The target is a winged helix DNA-binding protein from Bacillota, possibly a single domain of it. Its site is a largely helical surface, with aromatic and aliphatic side chains alongside polar and charged ones.

Target sequence: MDKRQLRDRLTASLSRLYEGEAFACLAEFLQGEICALYHLSQSCGAGMNPSTLSEKLRVSRSRITATLSALRRKGFVTLKGSEDDRRRVWVTLTPEGAEFLRRKQQKVEEYFDRLVEGLGEANVMDLIRLIDLSTQIVGA

Starting design, a 90-residue minibinder: SNGGFIAMIIAFYLPVFKLYVLLMTAGIKNPEVKRLAEEFLRKSSKLSRRASRAVAAGSDDSDENAEMIAEFQEIDALFKKTIAAAKRNQ

Backbone model:
């Protein structure tokens, strides 16, 4: 098989992987609503004001407002006013939001478990080796 | 136990991106495509090493996660721009 045929076959395989629903579950944690929920869960229930969340996630105030509105409509967060300063608002994770986040995290864990179990140790070790080699060739 | 969840996702995601960009830009001589691919590969390799170190350390620091996610979002935008440029020059 020549280099062009190998490249075409590899490209097709990567396209199936990259565009698959399992890979999409991973991406949900890197932007948008799930990403916001994950950061709120790390605040240990204390909550976070929208300005802090916007700065931490490095997204605009308008984008974080839209994200929080969507999450509030779904019942995944609540907004609480400060008794000392009515202009301050705290966003907290609801039990429903925490459960939704946990199920999303579980899907990612199940993806990795299925991958490891399906490949087996020998193939996992080969995959790690080939990924490491590829990284050195292209990005060293 | 659960240390480095975000870092693990990023570390798993970026090698696929890098290989896909290499394959989609292979043989294209257009200077813009070459510049975009080189910038993407440089930035994605840097983030890959950062994420791998976080996974190895088992760390799940909130500020570090936020920084890696922001870098990933920049790389994702560059990925899309690079692939679009490559497709225009096929």
């Amino acid at each position: 098989m020549d280099k062009r045929q190998l490249r075409d076959r590899l490209t097709a395989s990567l396209s199936r992987l990259y565009e698959g629903e399992a890979f999409a579950c991973l991406a949900e944690f890197l932007q948008g609503e799930i990403c916001a929920l994950y950061h709120l869960s790390q605040s240990c229930g204390a909550g976070m004001n929208p300005s802090t969340l916007s700065e931490k996630l490095r997204v605009s105030r308008s984008r974080i407002t839209a994200t929080l509105s969507a999450l509030r409509r779904k019942g995944f967060v609540t907004l609480k006013g400060s008794e000392d300063d009515r202009r301050r608002v705290w966003v907290t994770l609801t039990p429903e939001g925490a459960e939704f986040l946990r199920r999303k995290q579980q899907k990612v864990e199940e993806y990795f478990d299925r991958l490891v179990e399906g490949l087996g140790e020998a193939n996992v070790m080969d995959l790690i080796r080939l990924i490491d080699l590829s990284t050195q060739i292209v990005g060293a | 136990s659960n240390g480095g969840f975000i870092a693990m996702i990023i570390a798993f995601y970026l090698p696929v991106f890098k290989l896909y960009v290499l394959l989609m830009t292979a043989g294209i001589k257009n200077p813009e495509v070459k510049r975009l691919a080189e910038e993407f590969l440089r930035k994605s390799s840097k983030l890959s090493r950062r994420a791998s170190r976080a996974v190895a350390a088992g760390s799940d620091d909130s500020d570090e996660n936020a920084e890696m996610i922001a870098e990933f979002q920049e790389i994702d935008a560059l990925f899309k721009k690079t692939i679009a440029a490559a497709k225009r020059n096929q």

The binder meets the target mainly through helices 1 and 3. Each round is compared with the reference, the best design so far. All structures and binding effects here, however plausible, are computed predictions rather than measurements.

## Round 1

Is the binder predicted to attach better after Y13R?

Result: Yes, and this becomes the reference. In helix 1, Tyr13 lies against target Phe23, Leu26 and Ala27. Arginine keeps touching Phe23 and Ala27 and hydrogen-bonds to the Phe23 backbone. Its long stem and polar tip probably suit a greasy patch with accessible backbone.

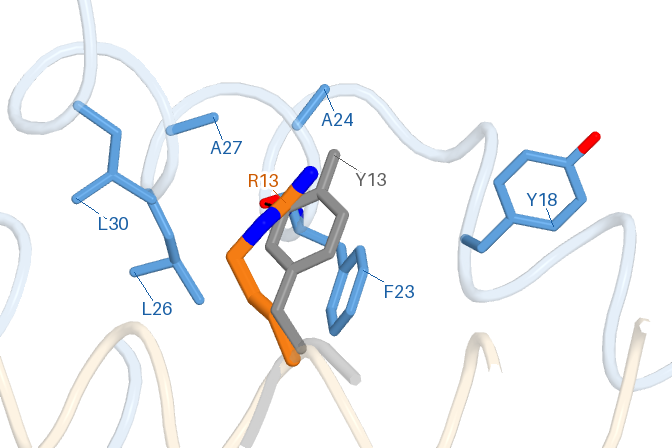
Y13R near target Phe23, Leu26 and Ala27, with the old side chain gray, the new one orange and target residues blue. In every panel, a dashed line is a polar contact in that particular model; only those that persist from model to model count as bonds in the text.

## Round 2

Does F5L+V16A+L23D+M24Y improve predicted binding?

Result: No, it is far worse. These helix 1 replacements leave no reliable placement for the binder. They shrink Phe5 and Val16, both in hydrophobic contacts, and put a charge where Leu23 meets target Leu10. Any could contribute, as could the bulkier Tyr24.

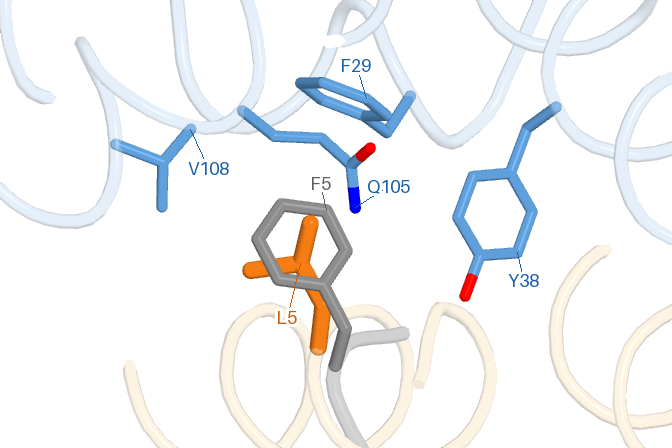
F5L, laid onto the earlier design's pose, near target Phe29, Tyr38, Gln105 and Val108.

## Round 3

Is predicted binding gained or reduced with R13V?

Result: Reduced. Valine still touches target Phe23 but loses Ala27 and the backbone hydrogen bond, suggesting that it is too short. Binder Asp60 and Ser62 also lose contacts with target Gln42.

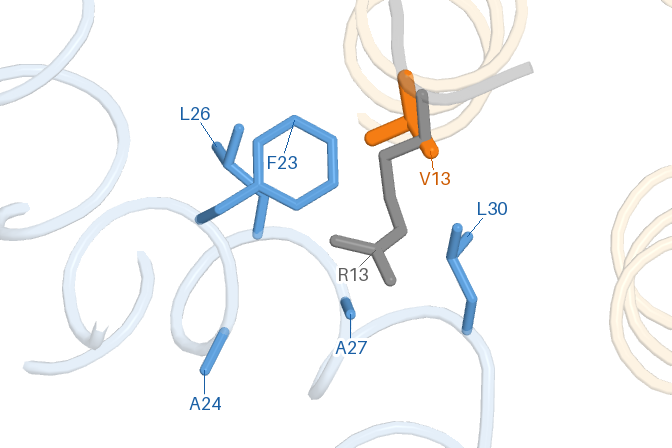
R13V near target Phe23 and Ala27.

## Round 4

Is the binder expected to attach better after L19V?

Result: No, less well. Leu19, in helix 1, only grazes target Leu14 and Ser134, while valine sits more firmly against Leu14. The contacts do not explain the loss, though valine generally favors helices less than leucine does.

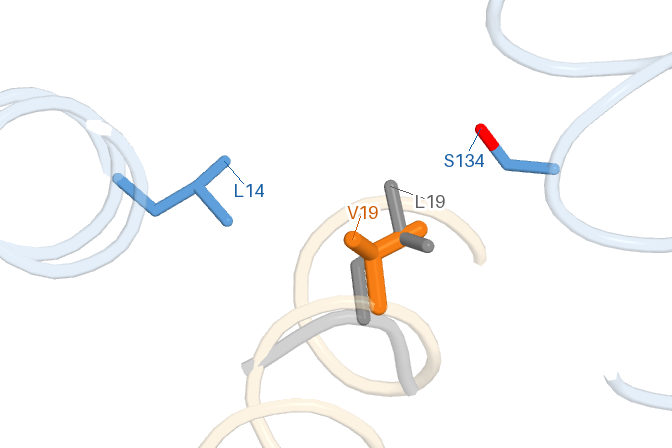
L19V near target Leu14 and Ser134.

## Round 5

Does F12Y+A70E improve modelled binding?

Result: No, it is far worse, despite new polar bonds. In helix 1, Tyr12 keeps phenylalanine's contacts with target Phe23, Leu26, Tyr111, Phe112 and Leu115 and hydrogen-bonds to Tyr111. In helix 3, Glu70 adds a salt bridge to target Arg58. Several contacts with target Gln42 vanish, however. Burying a hydroxyl may be costly, but neither replacement is tested alone.

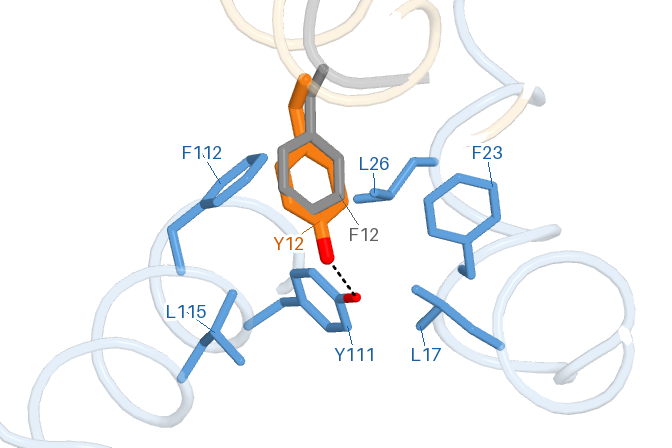
F12Y near target Phe23, Leu26, Tyr111, Phe112 and Leu115.

## Round 6

Is computed binding gained or reduced with F72S?

Result: Neither; it is about unchanged, and the reference stays. Serine nearly gives up this helix 3 position's contact with target Leu30. Binder Arg13 now touches Leu30 and loses its backbone hydrogen bond. Neither the ring nor that bond appears indispensable.

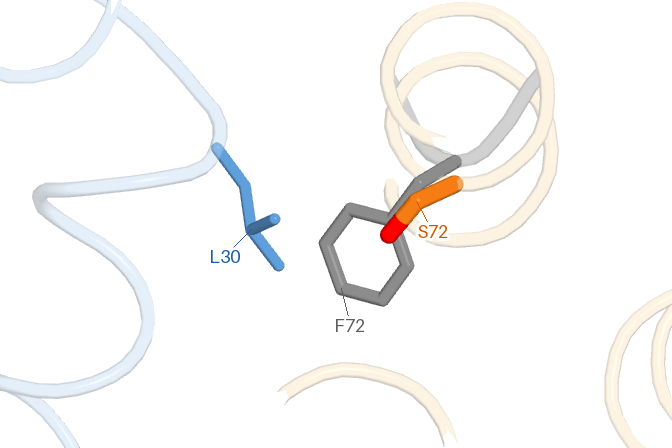
F72S near target Leu30.

## Round 7

Is the binder predicted to attach better after F5P+R13F?

Result: No, far less well. No dependable complex emerges. Proline removes the ring lying against target Phe29, Tyr38, Gln105 and Val108 and may disturb helix 1, while Phe13 lacks arginine's hydrogen-bonding tip. Their effects cannot be separated.

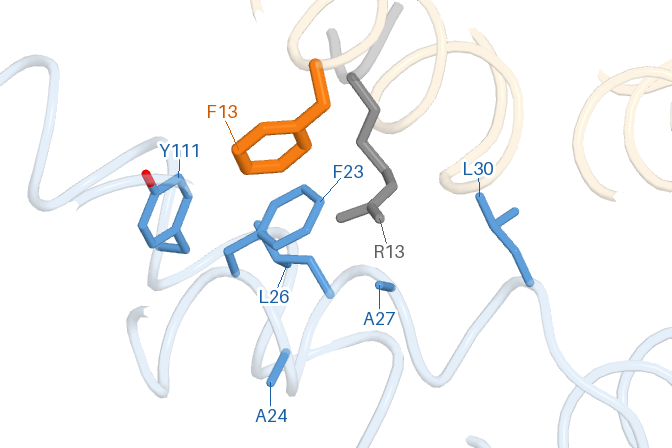
R13F near target Phe23, Leu26 and Ala27.

## Round 8

Does V16L+A70S improve predicted binding?

Result: No, it is worse. Binder position 16 still meets target Leu17 and Phe23, and position 70 still meets target Arg58. Leucine might crowd its spot, but the contacts offer no explanation.

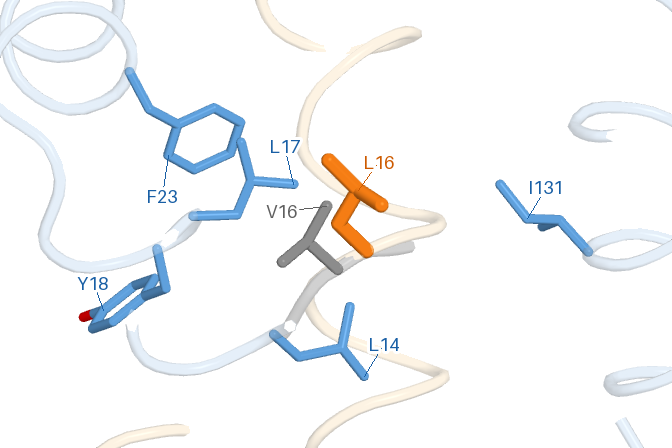
V16L near target Leu17 and Phe23.

## Round 9

Is modelled binding gained or reduced with F12L?

Result: Reduced. Leucine keeps target Phe112 but loses Phe23, Leu26, Tyr111 and Leu115, and binder Ile9 loses target Val108. Being hydrophobic seems insufficient here: the pocket apparently needs a broad ring to span it.

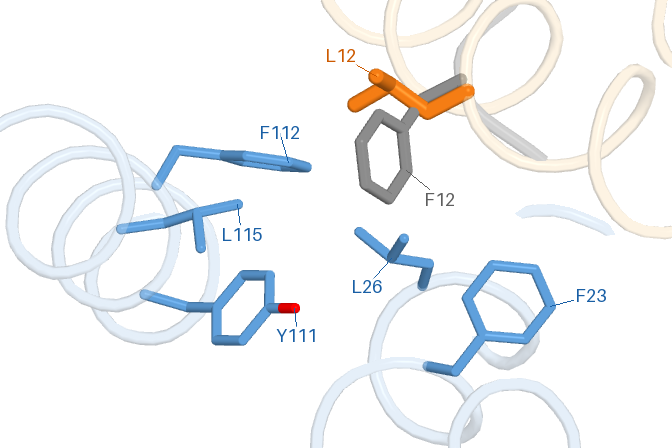
F12L near target Phe23, Leu26, Tyr111, Phe112 and Leu115.

## Round 10

Is the binder expected to attach better after A70N?

Result: No, about as before, so alanine stays. Asparagine keeps the contact with target Arg58 and hydrogen-bonds to the backbone of target Lys56. That bond may only replace bonds to water.

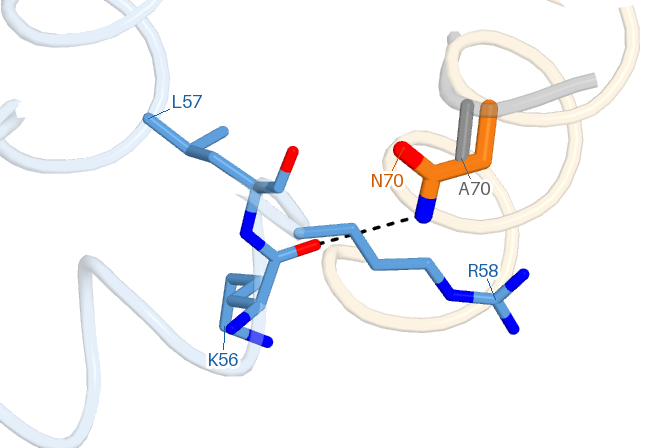
A70N near target Lys56, Leu57 and Arg58.

## Round 11

Does I6Y+M8D+F17V+D60E improve computed binding?

Result: No, it is far worse, and the binder's position becomes uncertain. In the reference, Ile6, Met8 and Phe17 of helix 1 meet target Tyr38, Phe112 and Tyr18 respectively, while Asp60, in a loop, hydrogen-bonds to target Tyr38 and Gln42. With size or charge altered at each, no single cause stands out.

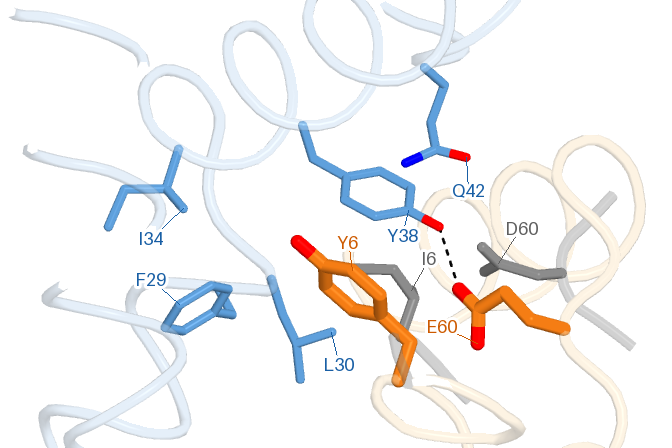
I6Y and D60E near target Phe29, Tyr38 and Gln42.

## Round 12

Is predicted binding gained or reduced with S62N+I69T?

Result: Neither, and the pair is not kept. In helix 3, Asn62 touches target Gln42 as serine does. Thr69 retains target Leu30 and trades Cys35 for a hydrogen bond to His39. Binder Ile6 gains target Leu30, but Asp60 loses its backbone bond to Gln42, so the changes may cancel.

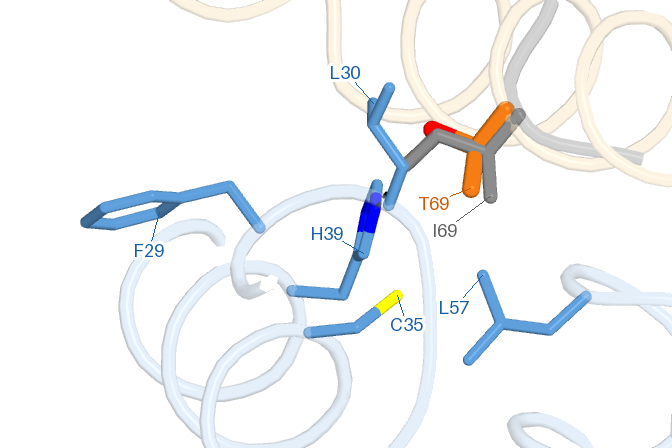
I69T near target Leu30, Cys35 and His39.

## Round 13

Is the binder predicted to attach better after F12M+D60T?

Result: No, far less well. Met12 reaches only target Leu26 and Phe112, and Thr60 loses aspartate's hydrogen bonds to target Tyr38 and Gln42. Neighboring binder residues also let go of Tyr38 and Gln42. Both the emptier pocket and the lost polar network plausibly matter.

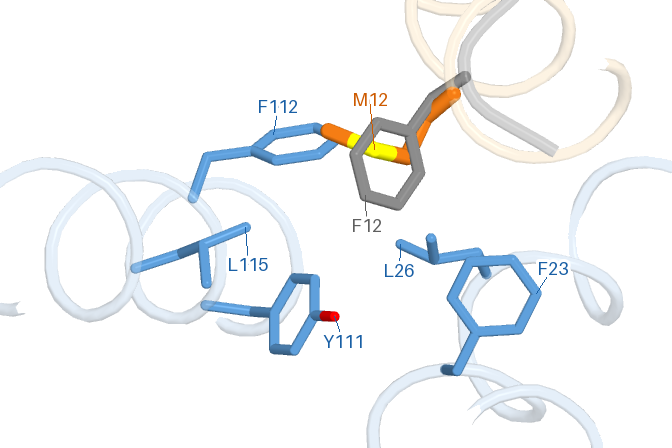
F12M near target Phe23, Leu26, Tyr111 and Phe112.

## Round 14

Does I6Y+A66L improve modelled binding?

Result: No, it is far worse. The model cannot settle on a bound arrangement. Both replacements add bulk, one beside target Tyr38 and the other where helix 3 meets target Lys56. Crowding is plausible, though Tyr6 is never tested alone.

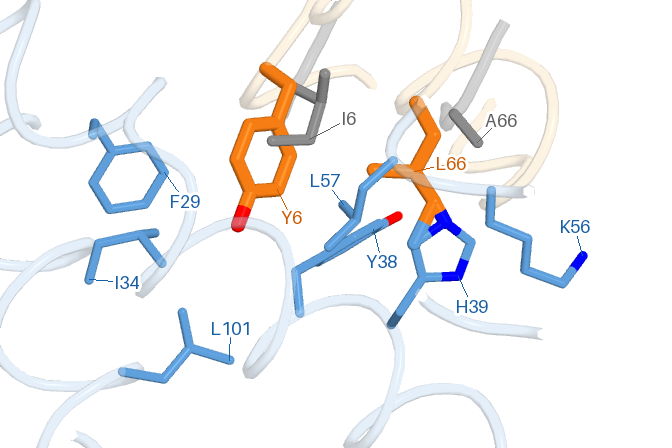
I6Y and A66L near target Tyr38, His39 and Lys56.

## Round 15

Is computed binding gained or reduced with L22M+I69T?

Result: Gained, and both enter the reference. Met22, in helix 1, keeps leucine's contact with target Val138. Thr69 again hydrogen-bonds to target His39 and now touches Leu57 as well as Leu30. Binder Ile6 gains target Phe29 and Leu30, and Ala70 gains Leu57. The fit seems closer, but round 12 cautions against crediting threonine alone.

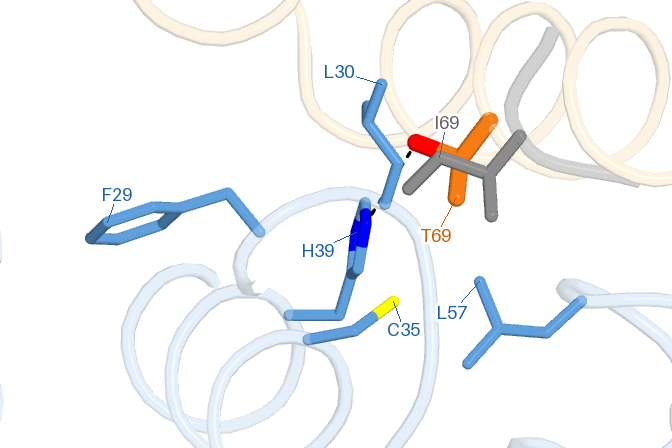
I69T near target Leu30, His39 and Leu57.

## Round 16

Is the binder expected to attach better after F5W+V16S+K18N+M22Q?

Result: No, far less well. No trustworthy placement is found. Tryptophan may overfill the space around Phe5, while Ser16 and Gln22 bring polar groups to spots facing target Leu17, Phe23 and Val138. Binder Lys18 has no lasting contact to lose. The cause remains unresolved.

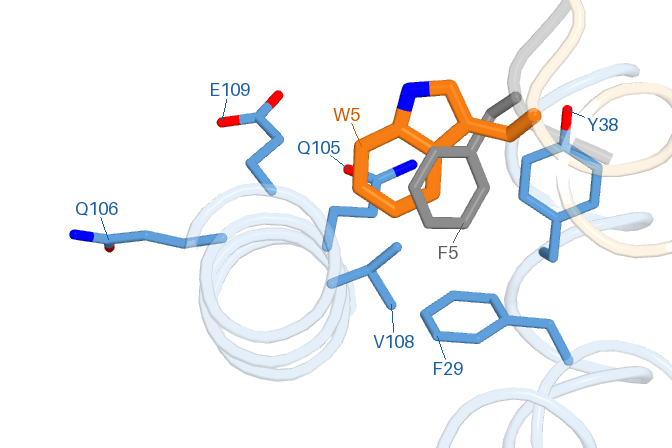
F5W near target Phe29, Tyr38, Gln105 and Val108.

## Round 17

Does P15A improve predicted binding?

Result: No, it is roughly neutral, and proline stays. Alanine loses this helix 1 position's faint contact with target Ile131. Binder Phe17 gains target Phe23, while Phe12 and Tyr20 shed some contacts, suggesting a rearrangement without net benefit.

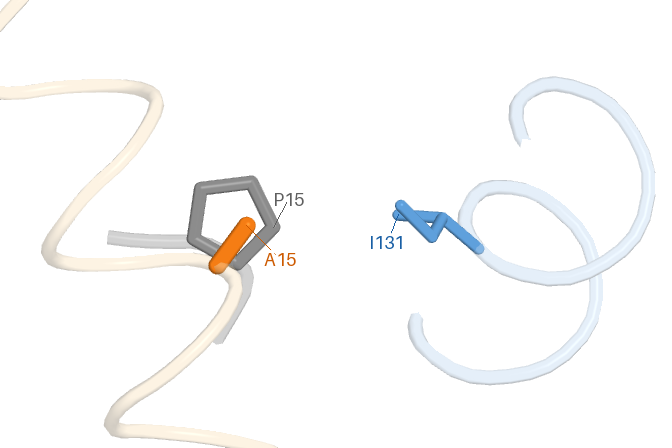
P15A near target Ile131.

## Round 18

Is modelled binding gained or reduced with M8S+L19M?

Result: Neither, so the reference stands. Ser8 loses methionine's contact with target Phe112, and position 19 switches from target Ile131 to Leu14. Unless the effects offset each other, both positions have some latitude.

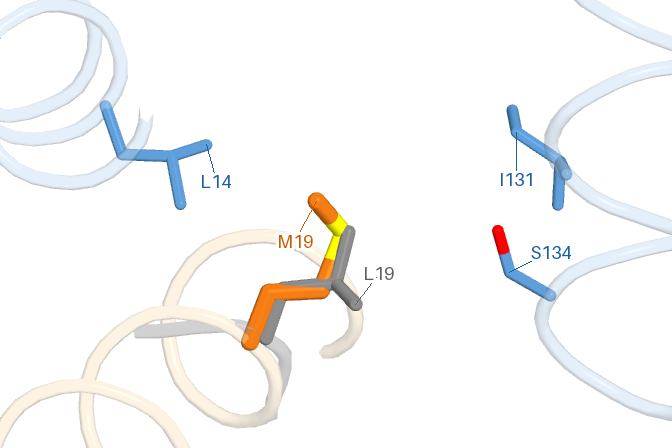
L19M near target Leu14, Ile131 and Ser134.

## Round 19

Is the binder predicted to attach better after P15A+M22L+L23A+F72Y?

Result: Yes, and all are carried forward. Ala15 only brushes target Ile131, the restored Leu22 keeps Val138, and Tyr72 keeps Leu30. Ala23 touches target Thr11 as well as Leu10, and binder Leu19 gains target Leu14, though Tyr20 loses Tyr18. A smaller residue at 23 may let helix 1 sit closer, but no replacement can take sole credit.

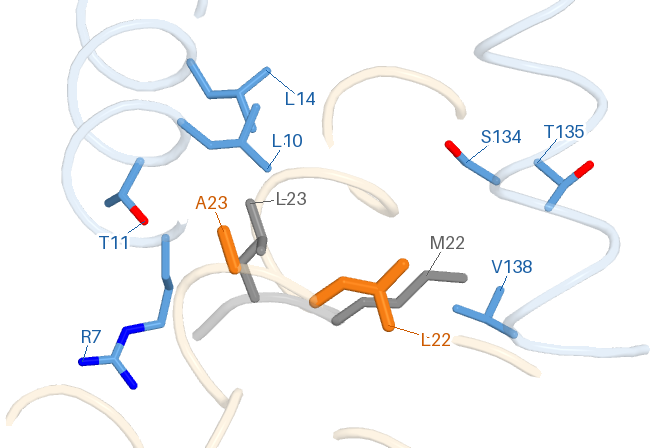
L23A and M22L near target Leu10, Thr11, Leu14 and Val138.

## What the target wants

The best design comes from round 19 and carries Y13R+P15A+L23A+I69T+F72Y. It has a confidently modelled interface and is predicted to bind far better than the start.

Final sequence: SNGGFIAMIIAFRLAVFKLYVLAMTAGIKNPEVKRLAEEFLRKSSKLSRRASRAVAAGSDDSDENAEMTAEYQEIDALFKKTIAAAKRNQ

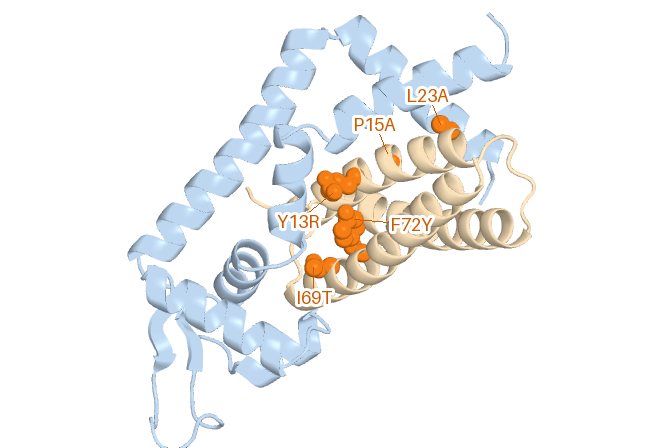
The final complex, with the target pale blue, the binder pale orange and side chains that differ from the start as orange spheres.

The predictions favor a hydrophobic face on binder helix 1. Phe12 fills the pocket formed by target Phe23, Leu26, Tyr111, Phe112 and Leu115, with Phe5, Ile6, Ile9 and Val16 extending the contact. Every variant changing position 5, 6, 12 or 16 fares worse, although only F12L is tested alone. At binder position 13, arginine is preferred to tyrosine or valine, and at 19, leucine to valine.

Beyond that face, the models favor keeping binder Asp60 against target Tyr38 and Gln42, a small Ala66 beside target Lys56, and, in combination with other changes, Thr69 by target His39 and Ala23 by target Leu10 and Thr11. Binder positions 15, 70 and 72 tolerate some variation. The predictions argue against shrinking Phe12, against adding bulk or polarity to the snug hydrophobic contacts, and against assuming that an extra hydrogen bond or salt bridge will help.